Changing an antibody against a phage tail assembly chaperone

We start with an antibody Fv sitting across the helices of its target, phage tail assembly chaperone G from Enterococcus, or possibly one domain of it.

Target: MAIKIKFKLNGKNRTFTQQTINARKMRKLFKFYSDMSKVENGETTKSELDVLDDMLILVENFFDDQDVNFDNLLDGLEATELMPTLQDVFEQVAQLGQDEKKI

Starting design: VH: EVQLVESGGGLVQPGGSLRLSCAASGFSSSYKATHWVRQAPGKGLEWVASIKFFRGGTYYADSVKGRFTISADTSKNTAYLQMNSLRAEDTAVYYCARDSEDYLLNFFSYFAYWGQGTLVTVSS VL: DIQMTQSPSSLSASVGDRVTITCRASQDEYTVYAWYQQKPGKAPKLLIYSASKLQSGVPSRFSGSRSGTDFTLTISSLQPEDFATYYCQQFNLLIMQYTFGQGTKVEIK

This is the structural model for those sequences.
């Protein structure tokens, strides 16, 4: 199952598609969720800005399309859409892991 | 004022179907998750299903996967639970619940708002 | 499978008593925790999130703590309005699954 993200690039609304997520990319998502649960439970600390930057880098890594990158994501999404859009991509990738059994 | 109201409960035969509704008011609906939690008479709480309103991502407990479908109509700020192939063990009060809006990071989910519940009875 | 084992299943206590309820998770990877209070005939109410943070409007006599896979809810001085059933909850943020403990009923002695 492919994953998708939508954002504005060069004045046009675009949909970008990544057909497959390999084991290395999936492991990065697992690491991110492990780190986030530790932050929430008070085992570690991380600023909200650092979390946002990590999310942007991770989404960039999920897509082979070079137009899906840190700067284009920041520029192409409205402030109220940024976090929900990034979280939706993470949920799409996590869903693939459930369908293909645990990695 | 934040408010959740469930409706659609009733008596249904085993194998039958029923659709529950959860109408919400006082929320921003675009970035919210809605959850269904059930409680069999005299028993504890059991999570059933969740939907994220942004893209409609859906998640189910193993006990209901394949039989229940959660959906939402963001224009009506309403979530639905379609229950098919009902069994006696599905008899419960069904609550809808919603996450707090207090966090920038919407990964974490804690059921901060609850409706009053609607009773579903599955009996011959 | 994720299991939450809550103990005791019930207890009797007097107003002013210190009450401790424990919940044990079968595993703790990618997990966050909450506690809920439920009075008869009413919907549950969120008390504690993130294992130890108080929800808005919850009295400071409630506290939560974590040690490994053990999660504790403490009521430092039980009040008449605290007689209720308490549920712990685990959320696994990787698989988007929620699991409640079986509940602890706190009764007046």
């Amino acid at each position: 199952m492919a994953i998708k993200i939508k954002f504005k690039l060069n004045g046009k609304n675009r949909t970008f598609t990544q057909q497959t997520i390999n084991a290395r990319k999936m492991r990065k998502l697992f690491k991110f969720y492990s780190d986030m649960s530790k932050v929430e439970n008070g085992e570690t600390t991380k600023s909200e800005l650092d979390v946002l930057d990590d999310m942007l880098i991770l989404v960039e890594n999920f897509f082979d399309d070079q137009d899906v990158n840190f700067d284009n994501l920041l520029d192409g999404l409205e402030a109220t859409e940024l976090m929900p859009t990034l979280q939706d991509v993470f949920e799409q990738v996590a869903q693939l892991g459930q369908d293909e059994k645990k990695i | 004022e934040v408010q959740l109201v469930e409706s659609g409960g009733g008596l249904v035969q085993p194998g039958g179907s029923l659709r529950l509704s959860c109408a919400a008011s006082g929320f921003s609906s675009s970035y919210k998750a809605t959850h269904w939690v059930r409680q069999a008479p005299g028993k504890g709480l059991e999570w059933v299903a969740s939907i994220k309103f942004f893209r409609g991502g859906t998640y189910y407990a193993d006990s209901v996967k394949g039989r229940f479908t959660i959906s939402a109509d963001t224009s009506k700020n309403t979530a639905y639970l379609q229950m098919n192939s009902l069994r006696a063990e599905d008899t419960a009060v069904y609550y809808c619940a919603r996450d707090s809006e207090d966090y920038l990071l919407n990964f974490f989910s804690y059921f901060a708002y609850w409706g009053q519940g609607t009773l579903v009875t599955v009996s011959s | 499978d994720i299991q939450m084992t809550q103990s005791p299943s019930s207890l009797s206590a007097s107003v002013g008593d210190r009450v401790t309820i424990t919940c044990r998770a079968s595993q703790d990877e990618y997990t966050v925790y909450a506690w809920y209070q439920q009075k008869p005939g009413k919907a549950p109410k969120l008390l504690i999130y993130s294992a130890s943070k108080l929800q808005s409007g919850v009295p400071s006599r409630f506290s939560g703590s974590r040690s490994g896979t053990d999660f504790t809810l403490t009521i430092s001085s039980l009040q008449p309005e605290d007689f209720a059933t308490y549920y712990c909850q685990q959320f696994n943020l990787l698989i988007m699954q929620y699991t409640f403990g079986q509940g602890t009923k706190v009764e007046i002695k």

Residues marked H: or L: belong to the antibody's heavy or light chain, and unprefixed ones to the target. Numbering runs sequentially along each chain. Every structure and outcome here is computed, with effects judged from a predicted interface and nothing measured.

At the outset, CDR-H2 lies along the target helix carrying Pro84, Asp88 and Glu91. The light chain covers the helix running from Phe30 to Asn41, and CDR-H3 reaches between the two with hydrophobic side chains. This is our first running best.

Design 1. We begin with H:p.Tyr31Arg in CDR-H1, plus H:p.Tyr103Ser and H:p.Phe108Val in CDR-H3. H:Tyr31 rests on Pro84, H:Tyr103 has no steady contact, and H:Phe108 covers Met36 and Glu40. The set is predicted to be harmless, and the running best stands. The arginine keeps Pro84 and adds a salt bridge to Glu81, while the valine loses Met36. Gain and loss may cancel.

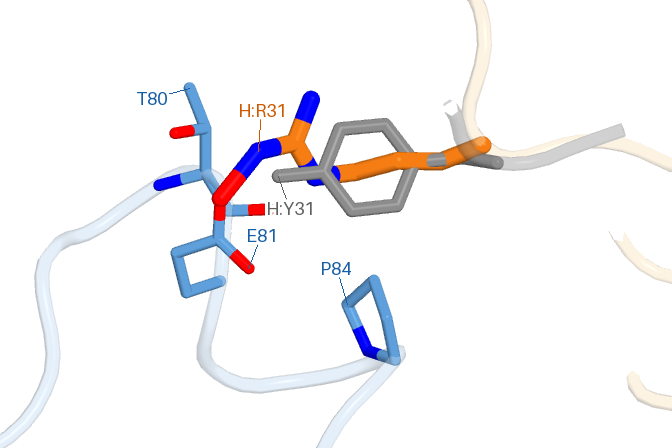
H:p.Tyr31Arg near Thr80, Glu81 and Pro84, with the old side chain gray, the new one orange and target residues blue. In every panel, a dashed line is a polar contact in that particular model; the text goes by what most predictions agree on, which may be fewer bonds.

Design 2. Next come H:p.Arg55Ala in CDR-H2, and L:p.Thr31Ser and L:p.Tyr33Val in CDR-L1. H:Arg55 forms a salt bridge with Asp88 and touches Gln92. L:Thr31 hydrogen-bonds to Asn41 through its backbone, and L:Tyr33 grazes Asn41. The prediction comes out level, so nothing is kept. Alanine still touches Asp88, and serine preserves the backbone bond. The lost salt bridge seems dispensable.

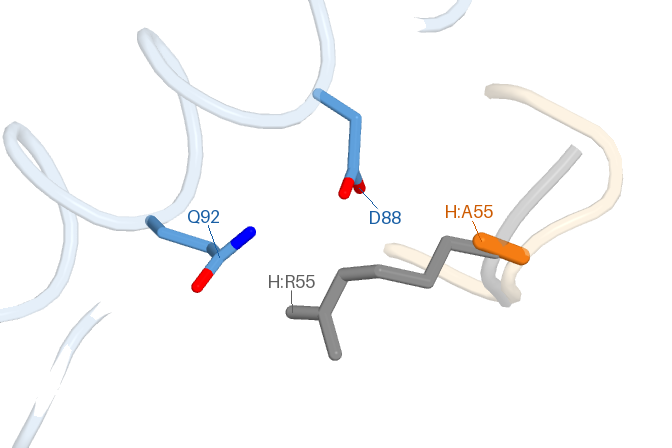
H:p.Arg55Ala beside Asp88 and Gln92.

Design 3. H:p.Arg55Gly removes that same partner of Asp88, while H:p.Gly57Asn adds a side chain at a CDR-H2 position without steady contact. The pair comes out ahead in the prediction and becomes the running best. H:Gly55 only brushes Asp88, but H:Asn57 hydrogen-bonds to Asp88 and Glu91. A short amide plausibly suits these acids, with glycine perhaps making room.

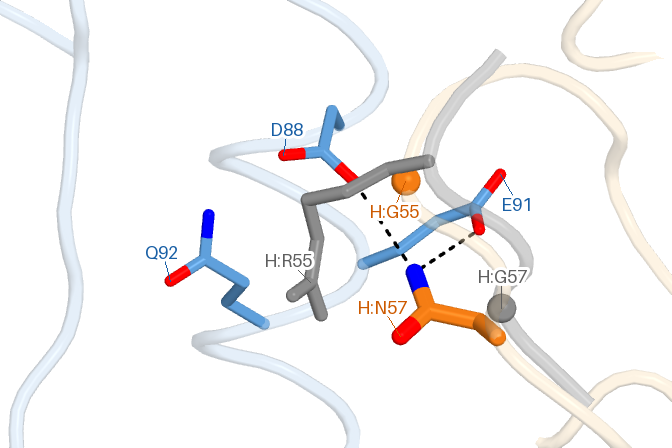
H:p.Arg55Gly and H:p.Gly57Asn with Asp88, Glu91 and Gln92.

Design 4. Here H:p.Phe54Pro alters the CDR-H2 ring lying over Pro84, Thr85 and Asp88. In CDR-L3, L:p.Leu94Pro and L:p.Ile95Asp replace a leucine against Phe30 and Tyr33 and an isoleucine against Gln98. Together they are predicted to be harmful and are dropped. L:Pro94 keeps its partners and L:Asp95 pairs with Lys101, but H:Pro54 loses Thr85. Hydrogen bonds from H:Asn57 to Asp88 and H:Tyr59 to Glu91 also vanish, suggesting that proline distorts CDR-H2.

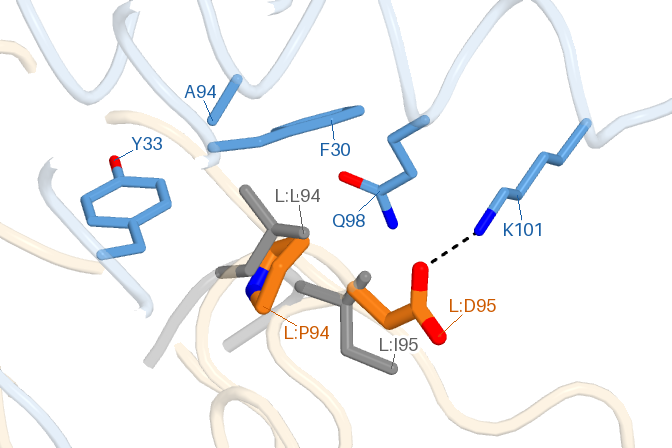
L:p.Leu94Pro and L:p.Ile95Asp near Phe30, Tyr33, Gln98 and Lys101.

Design 5. Now we make H:p.Leu104Tyr and H:p.Leu105Phe in CDR-H3, with L:p.Ala51Val in CDR-L2. In the running best, H:Leu104 skims Glu48, H:Leu105 touches Met83, and L:Ala51 hardly reaches Asn41. The prediction puts this design ahead, and all three changes carry forward. H:Tyr104 settles on Met83, H:Phe105 spans Glu48, Val51, Met55 and Met83, and L:Val51 meets Asn41. Larger side chains probably fill these surfaces better, the rings finding a largely hydrophobic patch.

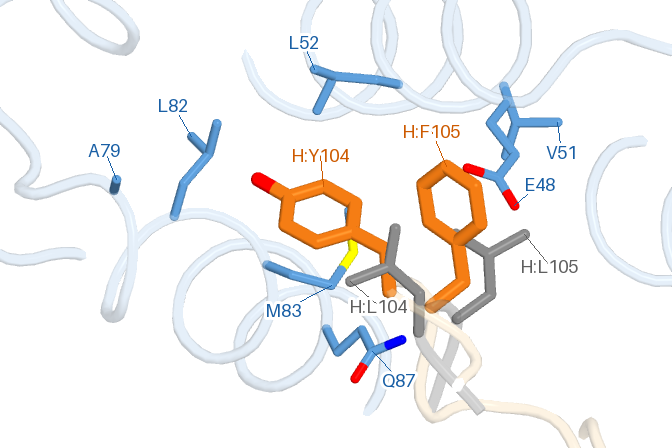
H:p.Leu104Tyr and H:p.Leu105Phe among Glu48, Val51, Leu52 and Met83.

Design 6. This design combines H:p.Lys32Gly, H:p.Phe107Leu and L:p.Leu93Lys. H:Lys32 in CDR-H1 has no steady partner, H:Phe107 in CDR-H3 nestles against Phe32, Met36, Met55 and Gln87, and L:Leu93 in CDR-L3 lies on Tyr33 and Ser37. They are predicted to be harmless overall, leaving the running best unchanged. H:Leu107 merely grazes Gln87, while L:Lys93 keeps its position's contacts and adds a salt bridge to Glu40. That charge pair may offset the lost packing.

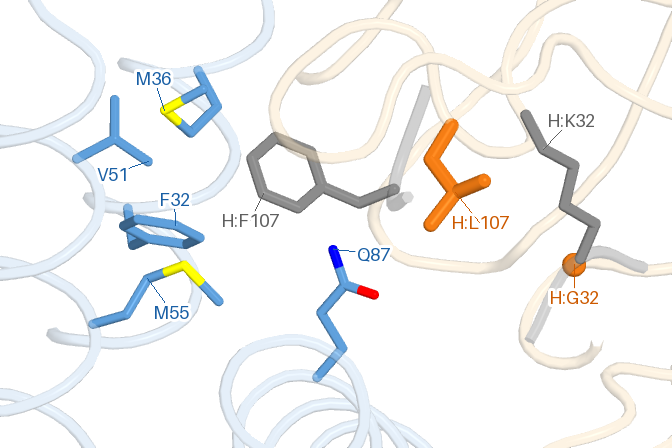
H:p.Phe107Leu and H:p.Lys32Gly, shown with Phe32, Met36, Met55 and Gln87.

Design 7. We try H:p.Lys52Arg and H:p.Thr58Lys in CDR-H2, with L:p.Ile95Pro. H:Lys52 forms a salt bridge with Glu91, H:Thr58 brushes Gln95, and L:Ile95 leans on Gln98. Neither side leads in the prediction, so the running best stays. Arginine preserves the salt bridge, H:Lys58 remains marginal, and proline largely lets go of Gln98. Either positive side chain appears to serve Glu91.

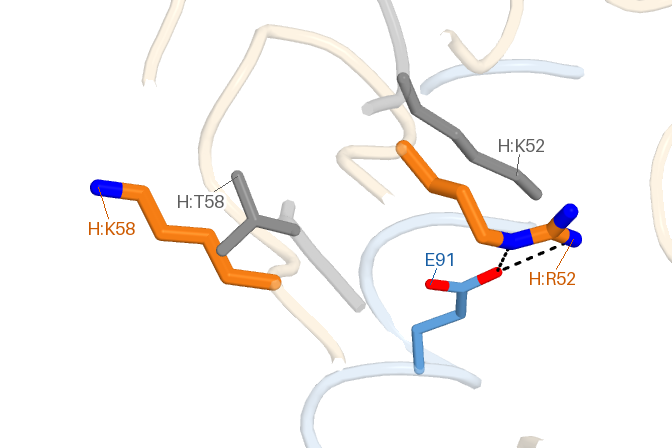
H:p.Lys52Arg and H:p.Thr58Lys near Glu91.

Design 8. The changes are H:p.Phe54His, H:p.Asp99Pro and L:p.Thr31Gly. H:Phe54 covers Pro84, Thr85 and Asp88, H:Asp99 in CDR-H3 has no steady contact, and L:Thr31 makes its backbone bond to Asn41. The combination is predicted to be helpful and becomes the running best. Histidine stays on Pro84 and Thr85 and hydrogen-bonds to Glu81. Glycine keeps the Asn41 bond, and L:Tyr33 gains a backbone bond there too. These bonds may explain the gain, although H:Pro99, still out of contact, could help by stiffening its loop.

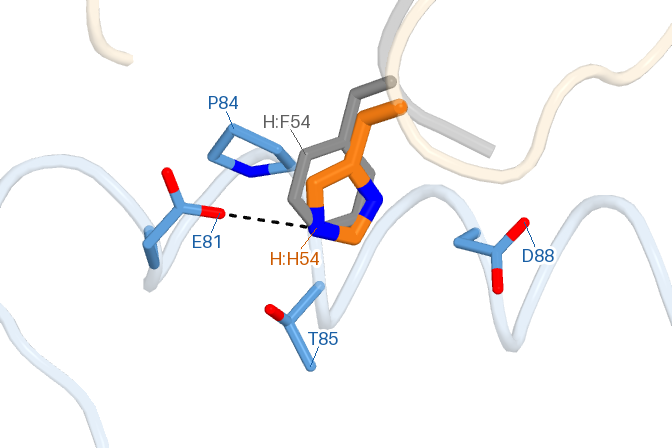
H:p.Phe54His with Glu81, Pro84, Thr85 and Asp88.

Design 9. H:p.Tyr59His in CDR-H2 and L:p.Ser50Phe in CDR-L2 each replace a hydrogen-bonding residue: the tyrosine binds Glu91, the serine the backbone of Glu40. This design falls far behind in the prediction and is discarded. Histidine scarcely reaches Glu91, phenylalanine simply rests against Glu40, and L:Tyr33 loses its Asn41 bond. Both sites probably want a well-placed hydroxyl, though we cannot apportion the loss.

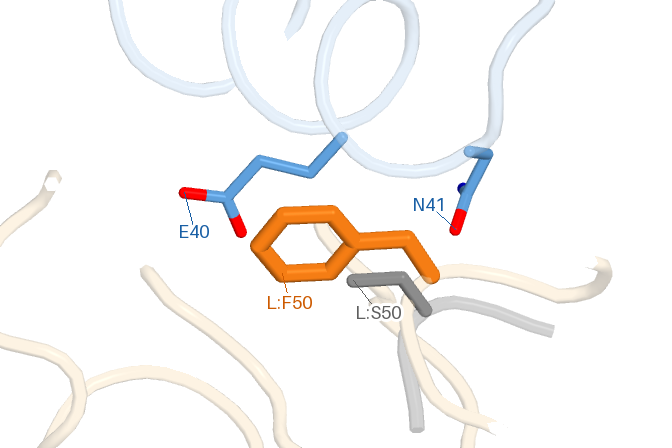
L:p.Ser50Phe beside Glu40 and Asn41.

Design 10. We turn to H:p.Ser30Arg in CDR-H1, with H:p.Asn106Ser and H:p.Phe108Gly in CDR-H3. H:Ser30 has no steady contact, and the other two now only skim Gln87. The design comes out ahead in the prediction, giving a new running best. H:Arg30 reaches Thr80, H:Ser106 makes a backbone hydrogen bond to Gln87, and H:Gly108 has no steady partner. H:Phe105 also gains Leu52, so shedding bulk may let CDR-H3 settle more closely.

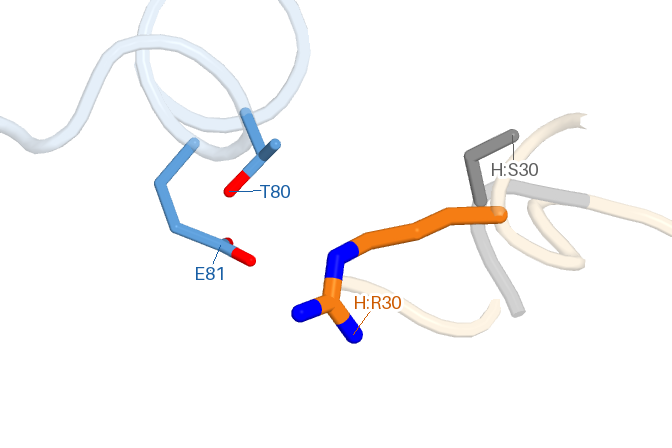
H:p.Ser30Arg near Thr80 and Glu81.

Design 11. Take H:p.Tyr110Glu in CDR-H3, with L:p.Ser50Ile and L:p.Val51Ala. H:Tyr110 and L:Ser50 both hydrogen-bond to the Glu40 backbone, and L:Ser50 and L:Val51 touch Asn41. The set is predicted to be very harmful, and we keep none of it. Glutamate makes no steady contact, isoleucine touches Glu40 without bonding, and alanine still meets Asn41. Losing the backbone bonds is the likely cost, perhaps worsened by placing an acid near Glu40.

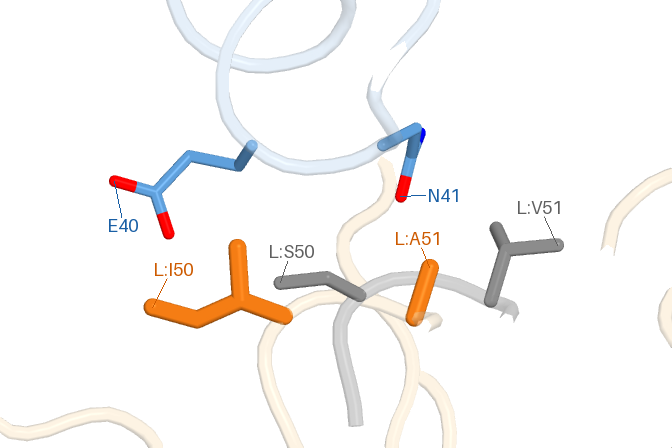
L:p.Ser50Ile and L:p.Val51Ala with Glu40 and Asn41.

Design 12. H:p.Tyr59Phe and H:p.Tyr110Glu replace the tyrosines bonded to Glu91 and the Glu40 backbone. L:p.Tyr30Ile replaces the CDR-L1 ring lying on Phe30, Tyr33 and Ser34. The prediction leaves this design far behind, so the running best holds. H:Phe59 lies against Glu91, Ala94 and Gln95 but cannot hydrogen-bond, H:Glu110 is again detached, and L:Ile30 keeps the same neighbors. The missing hydrogen bonds are plausible culprits, echoing designs 9 and 11.

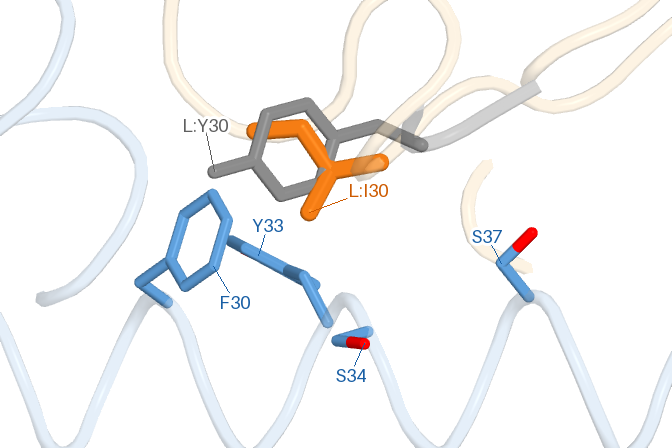
L:p.Tyr30Ile against Phe30, Tyr33, Ser34 and Ser37.

Design 13. Now H:p.Ser109Tyr enlarges a CDR-H3 residue that grazes Glu40. L:p.Tyr30Thr shrinks the ring on Phe30, Tyr33 and Ser34, and L:p.Tyr33Ser alters a residue whose backbone binds Asn41. These changes are predicted to be strongly harmful and are set aside. Threonine loses Phe30, serine loses the Asn41 bond, and H:Tyr109 only brushes Gln87 and Glu91. CDR-L1 probably covers its helix less well, though the added heavy-chain bulk may contribute.

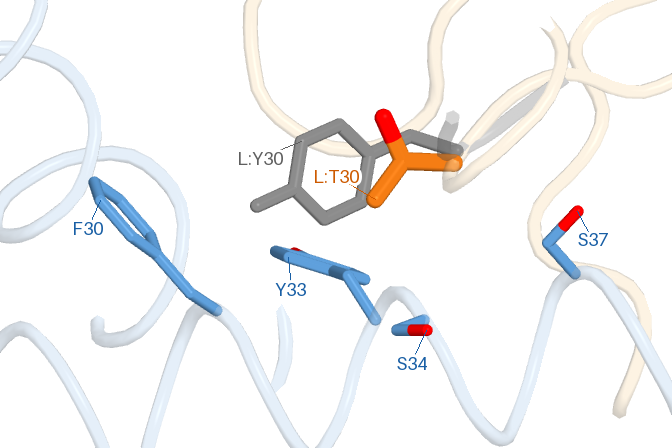
L:p.Tyr30Thr with Phe30, Tyr33, Ser34 and Ser37.

Design 14. H:p.His54Phe and H:p.Phe105Leu restore two starting residues. The histidine binds Glu81 and touches Pro84 and Thr85, and the phenylalanine contacts Glu48, Leu52 and Met83. Reverting both is predicted to be harmless, and the running best remains. H:Phe54 trades Glu81 for Asp88, while H:Leu105 trades Leu52 for Val51. Both positions seem tolerant, so the gains in designs 5 and 8 may owe much to their other changes.

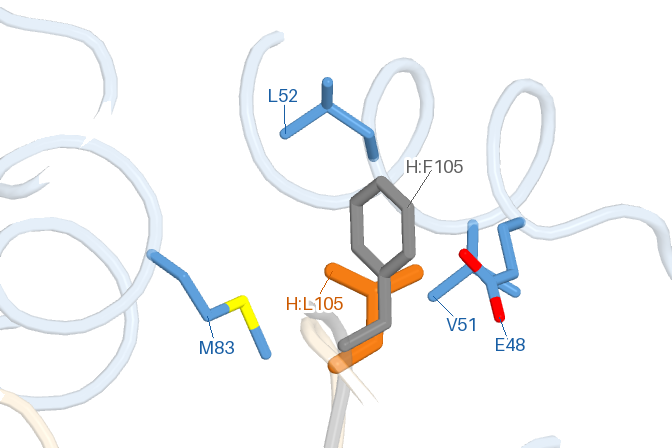
H:p.Phe105Leu among Glu48, Val51, Leu52 and Met83.

Design 15. H:p.His54Phe again replaces the partner of Glu81, now alongside L:p.Tyr30His and L:p.Leu94Ile. Both old light-chain residues lie on Phe30 and Tyr33, with the tyrosine also touching Ser34. This one comes out behind in the prediction and is not kept. H:Phe54 touches Glu81 without bonding, the light-chain contacts persist, and L:His30 even bonds to the Ser34 backbone. Design 14 points suspicion toward the light-chain changes, but their contacts do not explain the loss.

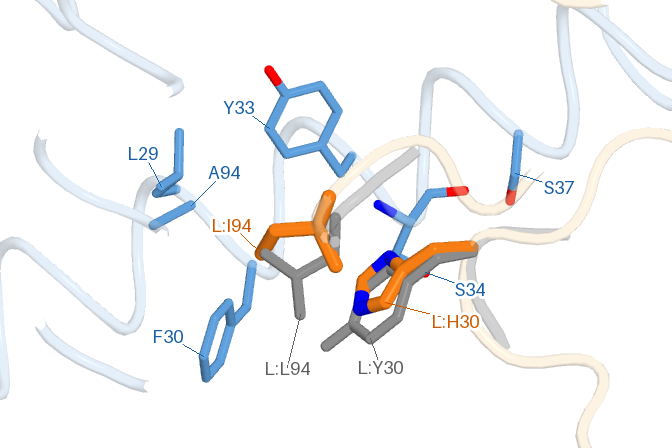
L:p.Tyr30His and L:p.Leu94Ile near Phe30, Tyr33 and Ser34.

Design 16. Consider H:p.Arg30Ser, H:p.Tyr104Leu and L:p.Tyr30Arg. H:Arg30 touches Thr80, H:Tyr104 rests on Met83 and now bonds to the Ala79 backbone, and L:Tyr30 covers Phe30, Tyr33 and Ser34. In the prediction the design lands far behind, and it is dropped. Serine loses Thr80, leucine only skims Glu48 and Met83, and H:Ser106 loses its Gln87 bond, while L:Arg30 retains its neighbors. The heavy chain's hold seems looser, and arginine may also match the aromatic patch less well.

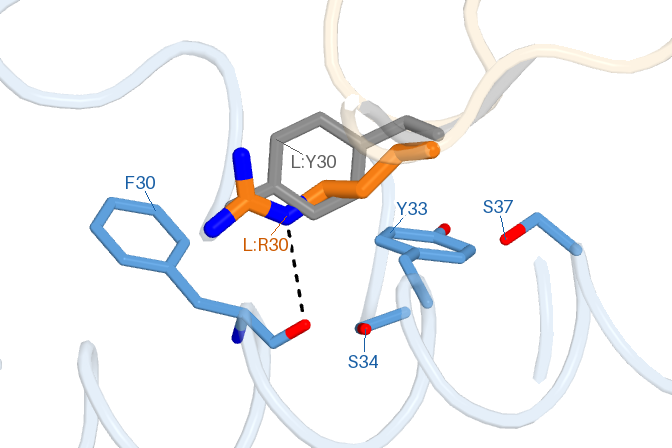
L:p.Tyr30Arg against Phe30, Tyr33, Ser34 and Ser37.

Design 17. H:p.Phe107Leu replaces the ring against Phe32 and Met36, and L:p.Val32Thr puts a hydroxyl on the CDR-L1 residue touching Ser37 and Glu40. The pair is predicted to be harmful, so the running best stays. Leucine trades Phe32 for Glu40. Threonine keeps its partners, but L:Tyr33 loses its Asn41 bond and L:Ser50 its Asn41 contact. Since design 6 tolerated this leucine, threonine may be responsible, although the surrounding sequence differs.

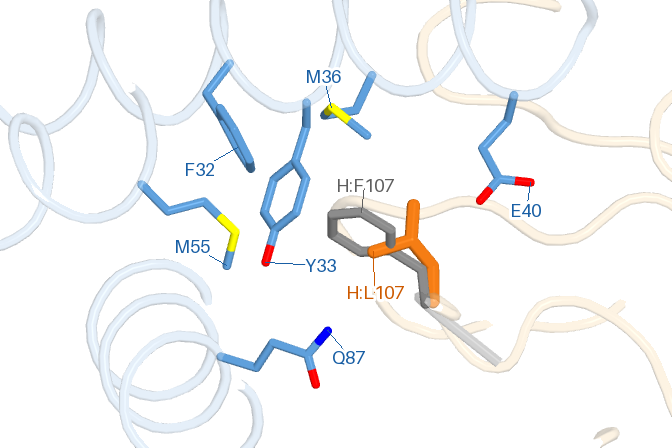
H:p.Phe107Leu with Phe32, Met36, Glu40 and Gln87.

The overall best is design 10, which also carries the changes from designs 3, 5 and 8. It comes out far ahead of the start in the prediction, with a confidently modelled interface.

Final design: VH: EVQLVESGGGLVQPGGSLRLSCAASGFSSRYKATHWVRQAPGKGLEWVASIKFHGGNTYYADSVKGRFTISADTSKNTAYLQMNSLRAEDTAVYYCARPSEDYYFSFGSYFAYWGQGTLVTVSS VL: DIQMTQSPSSLSASVGDRVTITCRASQDEYGVYAWYQQKPGKAPKLLIYSVSKLQSGVPSRFSGSRSGTDFTLTISSLQPEDFATYYCQQFNLLIMQYTFGQGTKVEIK

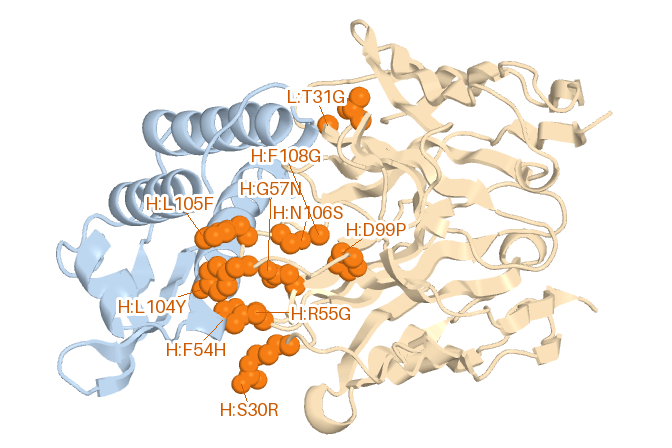
The whole final complex, with the target pale blue, the binder pale orange and side chains that differ from the start as orange spheres.

So what does this target want? Because changes came in groups, individual preferences remain inferences. Along the acidic helix, the predictions favor a positive side chain at H:52 and hydrogen-bond donors at H:Asn57 and H:Tyr59, facing Asp88 and Glu91. A ring at H:54, either histidine or phenylalanine, covers Pro84, and H:Arg30 reaches Thr80.

In CDR-H3, they favor H:Tyr104 on Met83 and the Ala79 backbone, hydrophobic residues at H:105 and H:107, and small ones at H:106 and H:108. On the other helix, they favor hydroxyls at H:Tyr110 and L:Ser50 for the Glu40 backbone, CDR-L1 backbone bonds to Asn41, valine at L:32, and L:Tyr30 with L:Leu94 over Phe30 and Tyr33.

The predictions argue against an acid at H:110, hydrophobic bulk at L:50, and replacing H:Tyr59 or L:Tyr30. Proline at H:54 is also suspect. Extra salt bridges bring no net predicted gain in the designs that add them, so the priority is to preserve the hydrogen bonds and close packing.